Q: The target is an excisionase from Streptomyces, possibly just one domain of it: MSAVPRVIEPLLYTPEEAAEALRLGRSTVFEEIRLGRLRTVQIGRCRRIPTDYVAEYIDLLKSESAA

The starting binder is this nanobody: QLQLVESGGGLVQPGGSLRLSCEASGFTVSTSYMYWYRQAPGKQRELVAFINDGGGTAYADSVKGRFTISRDNAKNTVYLQMNSLRPEDTAIYYCVTRQAVDGKTKFYWGKGTPVTVSS

Folding the sequences together gives this model.
Amino acid sequence: MSAVPRVIEPLLYTPEEAAEALRLGRSTVFEEIRLGRLRTVQIGRCRRIPTDYVAEYIDLLKSESAA
Amino acid sequence: QLQLVESGGGLVQPGGSLRLSCEASGFTVSTSYMYWYRQAPGKQRELVAFINDGGGTAYADSVKGRFTISRDNAKNTVYLQMNSLRPEDTAIYYCVTRQAVDGKTKFYWGKGTPVTVSS
Repeated sequence: MSAVPRVIEPLLYTPEEAAEALRLGRSTVFEEIRLGRLRTVQIGRCRRIPTDYVAEYIDLLKSESAA
Repeated sequence: QLQLVESGGGLVQPGGSLRLSCEASGFTVSTSYMYWYRQAPGKQRELVAFINDGGGTAYADSVKGRFTISRDNAKNTVYLQMNSLRPEDTAIYYCVTRQAVDGKTKFYWGKGTPVTVSS
């Protein structure tokens, strides 16, 4: 029996993938990165957004709205 | 115990200046992401200024050129120098940090310091 293909959830997004996941425009994601609201890691020349940083960003947005 | 204490708020005329201070304890400012936020009556909290753990800064467009975030690592304190103040800058200003606690990121907000810009 062939194995069912393993679906591996991404652990790191590109900025474009993060924009899709957040339902935001690409330019908005880069602005949020510039403002330090959405954190990233640098791997060589590649900028990546760990999935827990996306969760962190969502928690920040909730914190801003709770007032 | 993590604590953020803002001070320096008050009443000021349009065109005036104030310097806000945020004294931190329980963590080290120089290795942390630090933010100033503000909340005007009836509005959502908004980012004003940000300083990263390497000293890089960013500002909301509404304050760029008028406000400057800085820090004094020896005093474990973050500042917001606010120049050319306008009535629309009237708000409660909050010092904010994010910290890793038990492997999770948490956001800590100070109590706020009120700023009123009025003629």

How does it sit on the target?

A: All structures and binding effects here are computed from modelled interfaces, not measured. Numbering runs sequentially along each chain, without an antibody scheme.

The nanobody's Leu47, Phe50 and Ala58 gather around target Leu35, while its Tyr35 and Arg98 hydrogen-bond to the adjoining loop. Binder Thr105, Phe107 and Trp109 lie along the target helix running through Glu56, Leu60 and Glu64, joined by framework Tyr37 and Arg45.

Q: Binder Gly56, in CDR2, has no consistent contact. Is predicted binding worse or better with G56R?

A: Better, so this becomes the parent sequence, on which new swaps are made. Arg56 only grazes target Arg34, which hardly explains the gain.

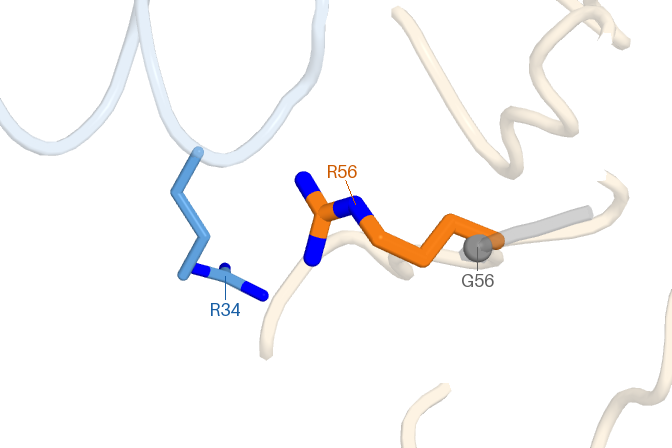
G56R near target Arg34, with the old side chain gray, the new one orange and target residues blue. Throughout, dashed lines are the polar contacts of just the one model drawn; only those that persist from model to model count as bonds in the text.

Q: In CDR3, Arg98 bonds to the target's Gly36 backbone, forms a salt bridge with its Glu56 and rests against its like-charged Arg39. Say what R98Y does to the interaction.

A: It is predicted to loosen it, and Arg98 stays. The variant cannot be placed reliably, but losing the charge that pairs with Glu56 is a plausible cause.

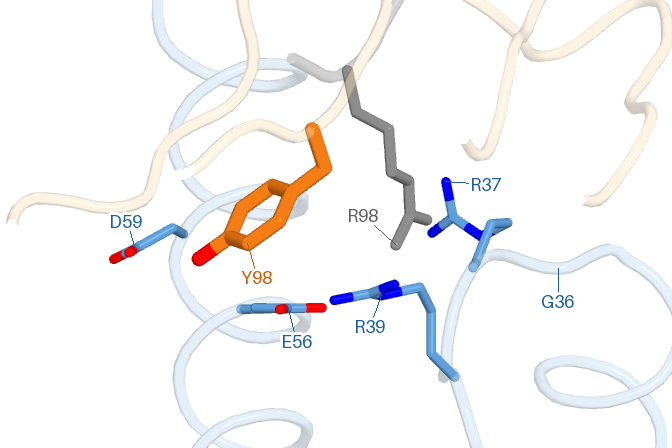
R98Y with target Gly36, Arg37, Arg39, Glu56 and Asp59.

Q: Thr31, in CDR1, makes no lasting contact. True or false: T31I strengthens binding.

A: False; predicted binding is essentially unchanged, and the swap is dropped. Isoleucine does not engage the target either.

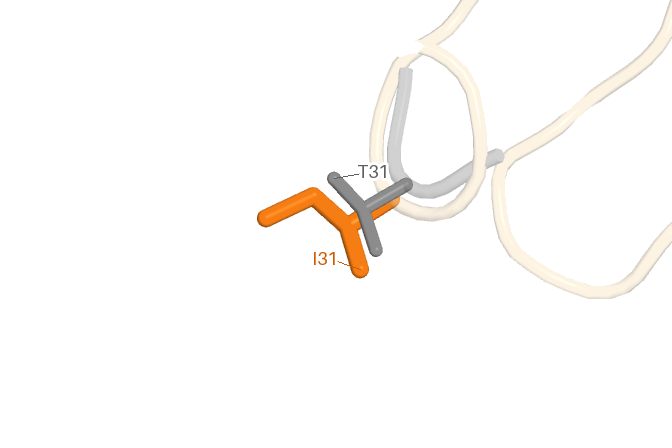
T31I, with no target residue close enough to draw.

Q: Phe50, in CDR2, lies against target Leu35 and Gly36. Is binding worse or better with F50M?

A: Better in the model, and it joins the parent sequence. Met50 just brushes target Arg34, Leu35 and Gly36. A flexible chain may fit this helix end more easily than a rigid ring, though such light contacts leave the reason uncertain.

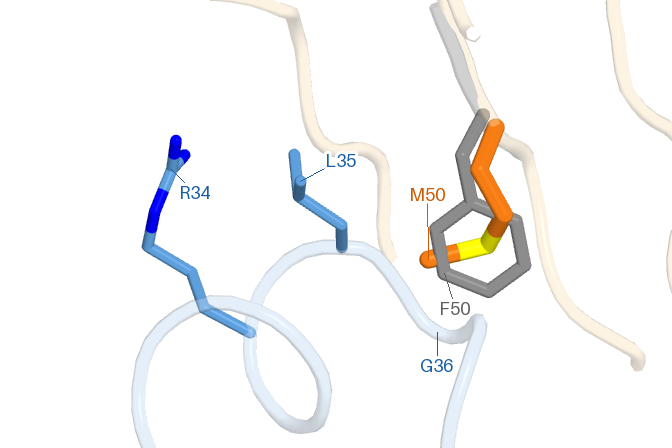
F50M with target Arg34, Leu35 and Gly36.

Q: Tyr35, in CDR1, hydrogen-bonds to the backbone of target Gly36. What does Y35F do to the interaction?

A: Nothing notable; the modelled interaction holds, and the parent sequence keeps tyrosine. Phe35 rests on Gly36 without the bond, suggesting the hydroxyl is dispensable.

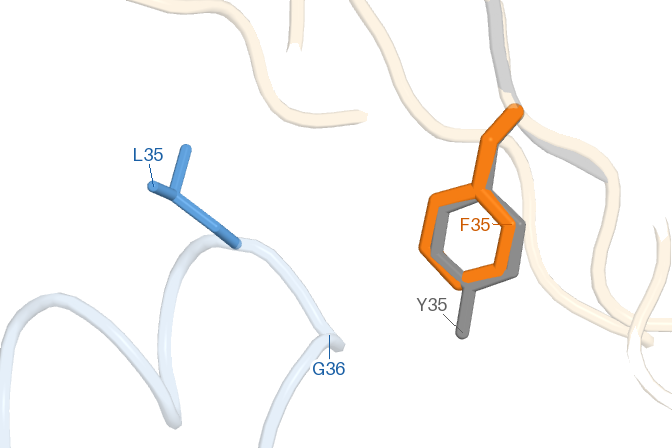
Y35F with target Leu35 and Gly36.

Q: This step pairs A58D with T105E. Ala58, in CDR2, touches target Leu35, and Thr105, in CDR3, hydrogen-bonds to target Glu56. True or false: the pair strengthens binding.

A: False; predicted binding gets much weaker, and neither is kept. Asp58 gains a salt bridge to target Arg34, while Glu105 meets target Arg39 and Glu56, bonding to the latter through its own backbone. Other contacts shift, and binder Tyr59 loses its backbone bond to Arg34. Placing an acid beside Glu56 may be costly, but the two effects cannot be separated.

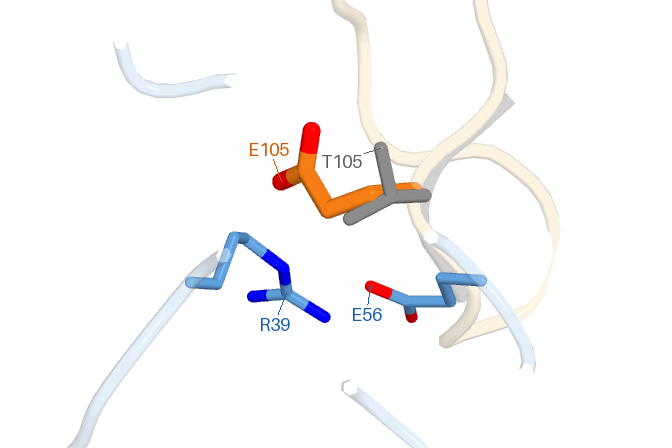
T105E with target Arg39 and Glu56, the old binder laid onto the new pose.

Q: Tyr33, in CDR1, leans on target Arg39, and binder Thr105 bonds to target Glu56. Is binding worse or better with Y33D and T105Y?

A: Far worse, by prediction, so both are discarded. Asp33 scarcely reaches Arg39, while Tyr105 presses against Arg39 and Glu56. Binder Phe107 loses touch with target Asp59, and binder Trp109 loses its bond to target Ser63. Removing one ring or accommodating the other could be responsible.

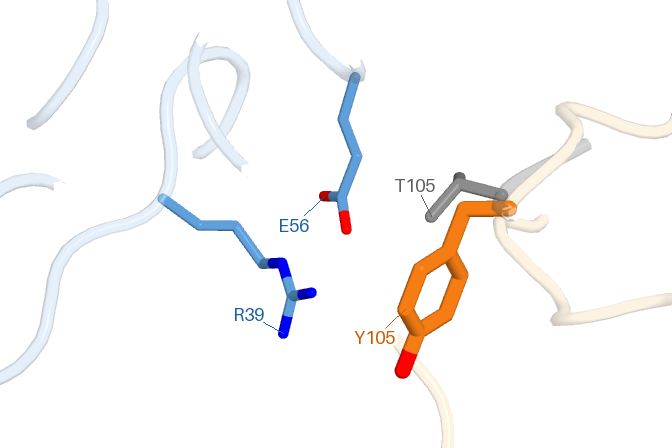
T105Y with target Arg39 and Glu56.

Q: Binder Met50 skims target residues 34 to 36, and binder Thr105 has its bond to Glu56. Say what M50F with T105Y does.

A: It greatly loosens the predicted interaction, and the parent sequence stands. No dependable structure emerges to explain why. The step undoes a favorable swap, so tyrosine cannot take all the blame.

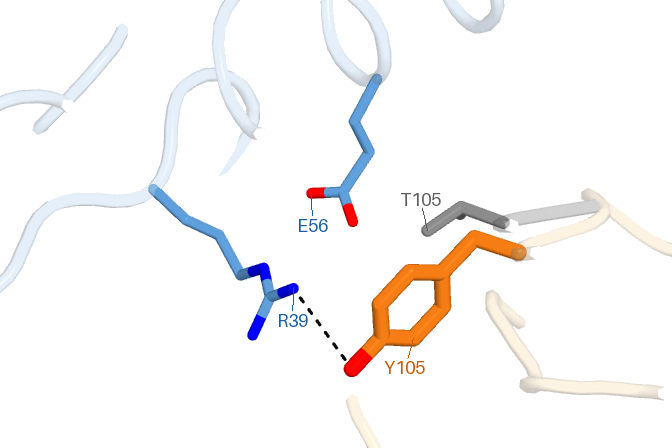
T105Y, from the pair with M50F, beside target Arg39 and Glu56.

Q: In CDR3, Val101 has no regular contact, whereas Thr105 meets target Glu56. True or false: V101P with T105Y strengthens binding.

A: False; computed binding is far weaker, and neither carries forward. Pro101 finds no partner, Tyr105 lies on Glu56 without a hydrogen bond, and binder Trp109 again loses its bond to target Ser63. Bulk at 105 is the common suspect, although T105Y never appears alone and proline could distort the loop.

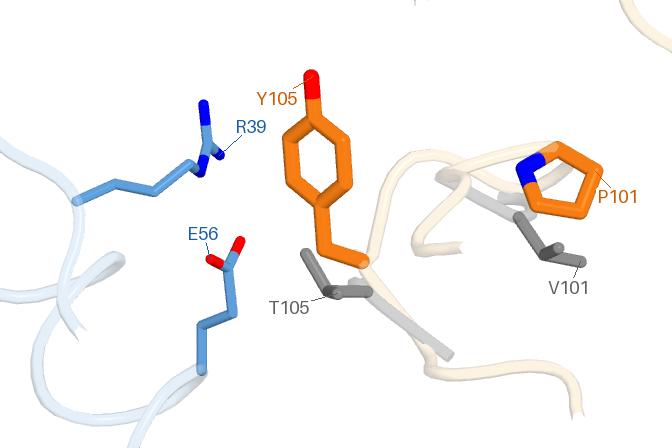
T105Y and V101P with target Arg39 and Glu56.

Q: Binder Tyr35 bonds to target Gly36, and the backbone of Tyr59, in CDR2, bonds to target Arg34. Is binding worse or better with Y35N and Y59M?

A: Neither; it is predicted to stay about level, and the pair is left out. Asn35 has no stable contact, again suggesting that bond is optional. Met59 keeps the link to Arg34, as backbone bonds often survive a change of side chain.

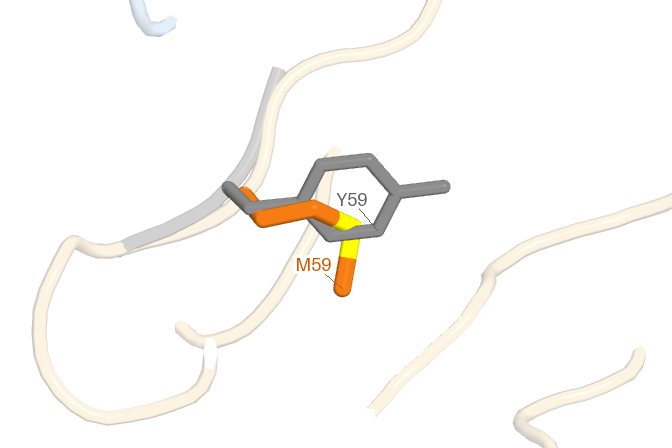
Y59M, with no target residue near enough to show.

Q: Lys106, in CDR3, has no settled target partner. What does K106S do to the interaction?

A: Nothing notable in the prediction, so lysine remains. Serine also stays clear of the target. Neighboring Thr105 loses its hydrogen bond to target Glu56, apparently at little cost.

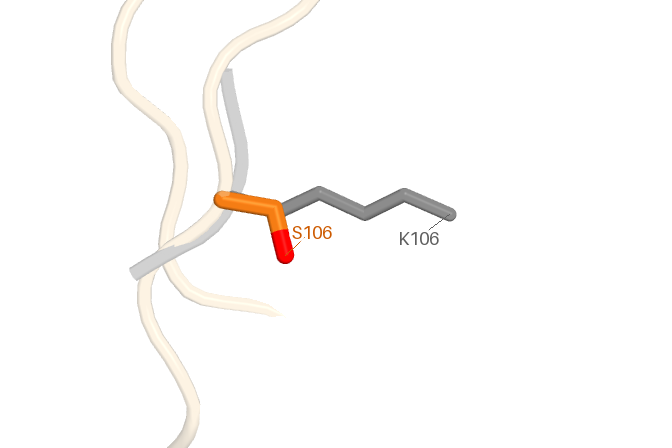
K106S, with no target residue within drawing distance.

Q: Back to binder Tyr35 and its bond to target Gly36. True or false: Y35K strengthens binding.

A: False; binding is expected to be much weaker, and the swap is rejected. Its placement is uncertain. Since phenylalanine and asparagine are tolerated, the likely trouble is a positive charge in the interface near target Arg37.

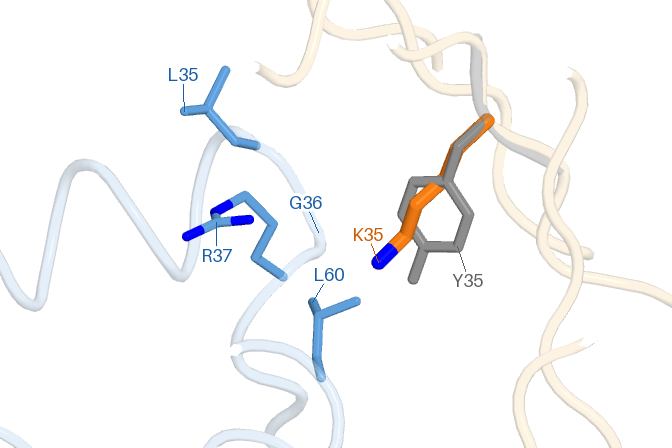
Y35K laid onto the earlier design's pose, with target Leu35, Gly36, Arg37 and Leu60.

Q: Binder Thr105 both touches and hydrogen-bonds to target Glu56. Is binding worse or better with T105V?

A: Neither; modelled binding is about the same, and threonine stays. Valine keeps the contact without the bond. The two have similar shapes, so compact size may matter more than the hydroxyl.

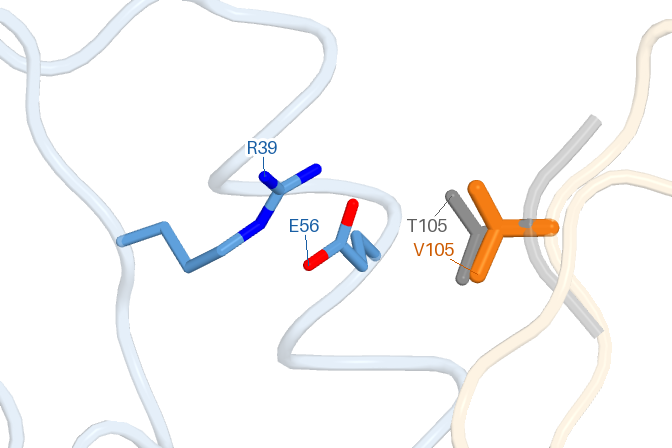
T105V with target Arg39 and Glu56.

Q: Binder Tyr35 bonds to target Gly36, while Phe107, in CDR3, covers target Glu56, Asp59 and Leu60. Say what Y35F with F107H does.

A: It tightens the predicted interaction, and both enter the parent sequence. Phe35 rests on Gly36. His107 still touches Glu56 and Leu60, and hydrogen-bonds to Asp59 through both side chain and backbone. Binder Arg45 and Arg98 gain bonds to the backbones of target Ser63 and Arg37, respectively. Y35F alone is neutral, so histidine probably drives the gain, its polar ring suiting this acidic helix.

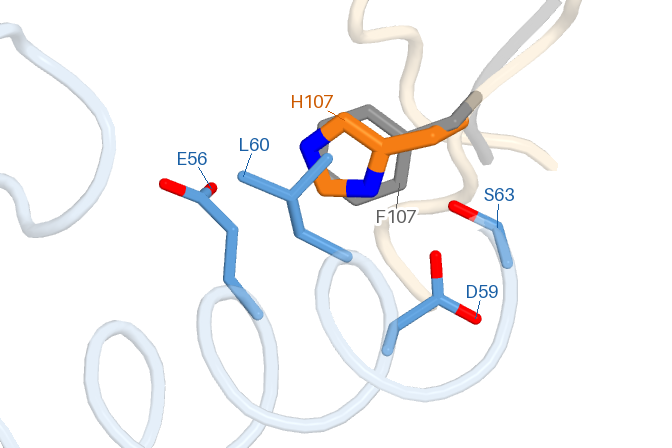
F107H with target Glu56, Asp59, Leu60 and Ser63.

Q: Binder Arg98 now links target Gly36, Arg37 and Glu56, and binder His107 bonds to target Asp59. True or false: R98S with H107Q strengthens binding.

A: False; predicted binding falls sharply, and both are set aside. Ser98 merely touches Glu56, without the salt bridge or loop bonds. Gln107 lies against target Asp59 and Leu60 with no hydrogen bonds, and binder Trp109 loses its bond to target Ser63 and its contact with Glu64. The lost polar network probably explains the fall, with each swap's share unknown.

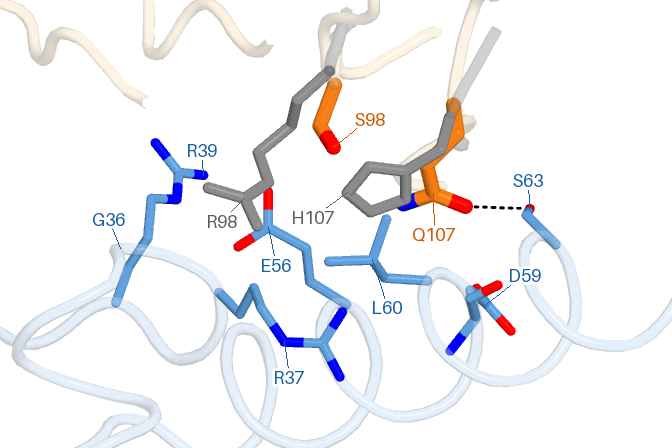
H107Q and R98S with target residues including Gly36, Arg37, Glu56, Asp59 and Leu60.

Q: Binder Arg98 has those loop bonds and the salt bridge to target Glu56. Is binding worse or better with R98K alone?

A: Worse, as modelled, so arginine is retained. Lysine keeps the salt bridge and the bond to target Arg37, but misses Gly36. Binder Met50 settles against target Leu35, while binder Arg45 loses its bond to target Ala66 and binder Asp61 its salt bridge to target Arg34. Charge alone seems insufficient; arginine's branched tip can bond to more partners at once.

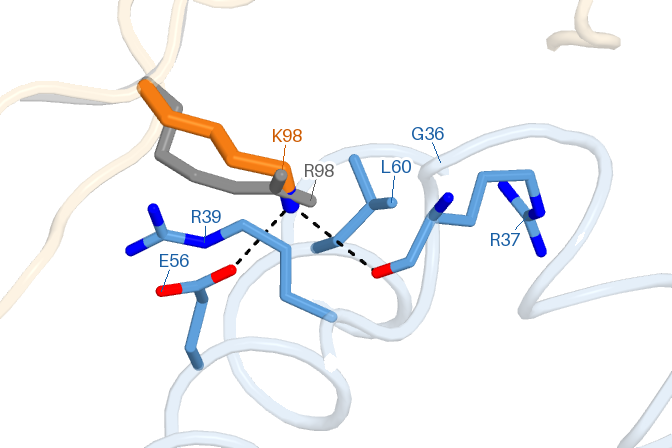
R98K with target Gly36, Arg37, Arg39, Glu56 and Leu60.

Q: Which design comes out best overall?

A: The one carrying G56R, F50M, Y35F and F107H, which has a confidently modelled interface and is predicted to bind far better than the start: QLQLVESGGGLVQPGGSLRLSCEASGFTVSTSYMFWYRQAPGKQRELVAMINDGGRTAYADSVKGRFTISRDNAKNTVYLQMNSLRPEDTAIYYCVTRQAVDGKTKHYWGKGTPVTVSS

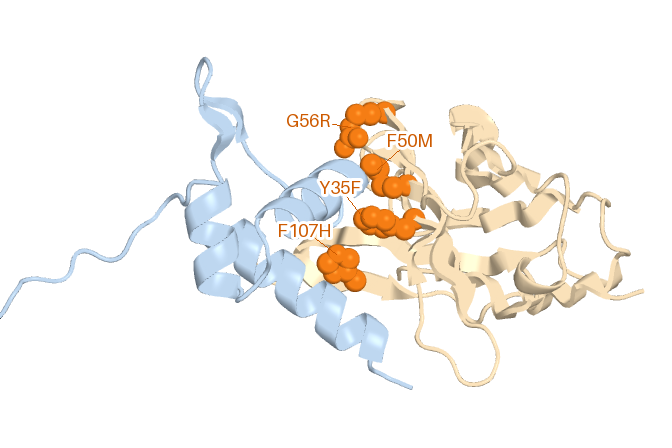
The final complex, with the target pale blue, the binder pale orange and side chains that differ from the start as orange spheres.

Q: What does this target want from a binder?

A: The predictions favor arginine at binder position 98, joining the target's loop backbone to its Glu56, and histidine at 107, bonding to its Asp59. In the binder's CDR2 they prefer flexible Met50 and Arg56, which bonds to the backbone of target Arg34 in the final model. Framework Tyr37, Arg45, Leu47 and Trp109 also supply contacts, though no swap tests them.

Binder position 35 appears to need an uncharged side chain, and 105 a compact one such as threonine or valine. The predictions argue against lysine at 35, against replacing Arg98 even with lysine and, on the evidence of paired swaps only, against bulky or acidic residues at 105.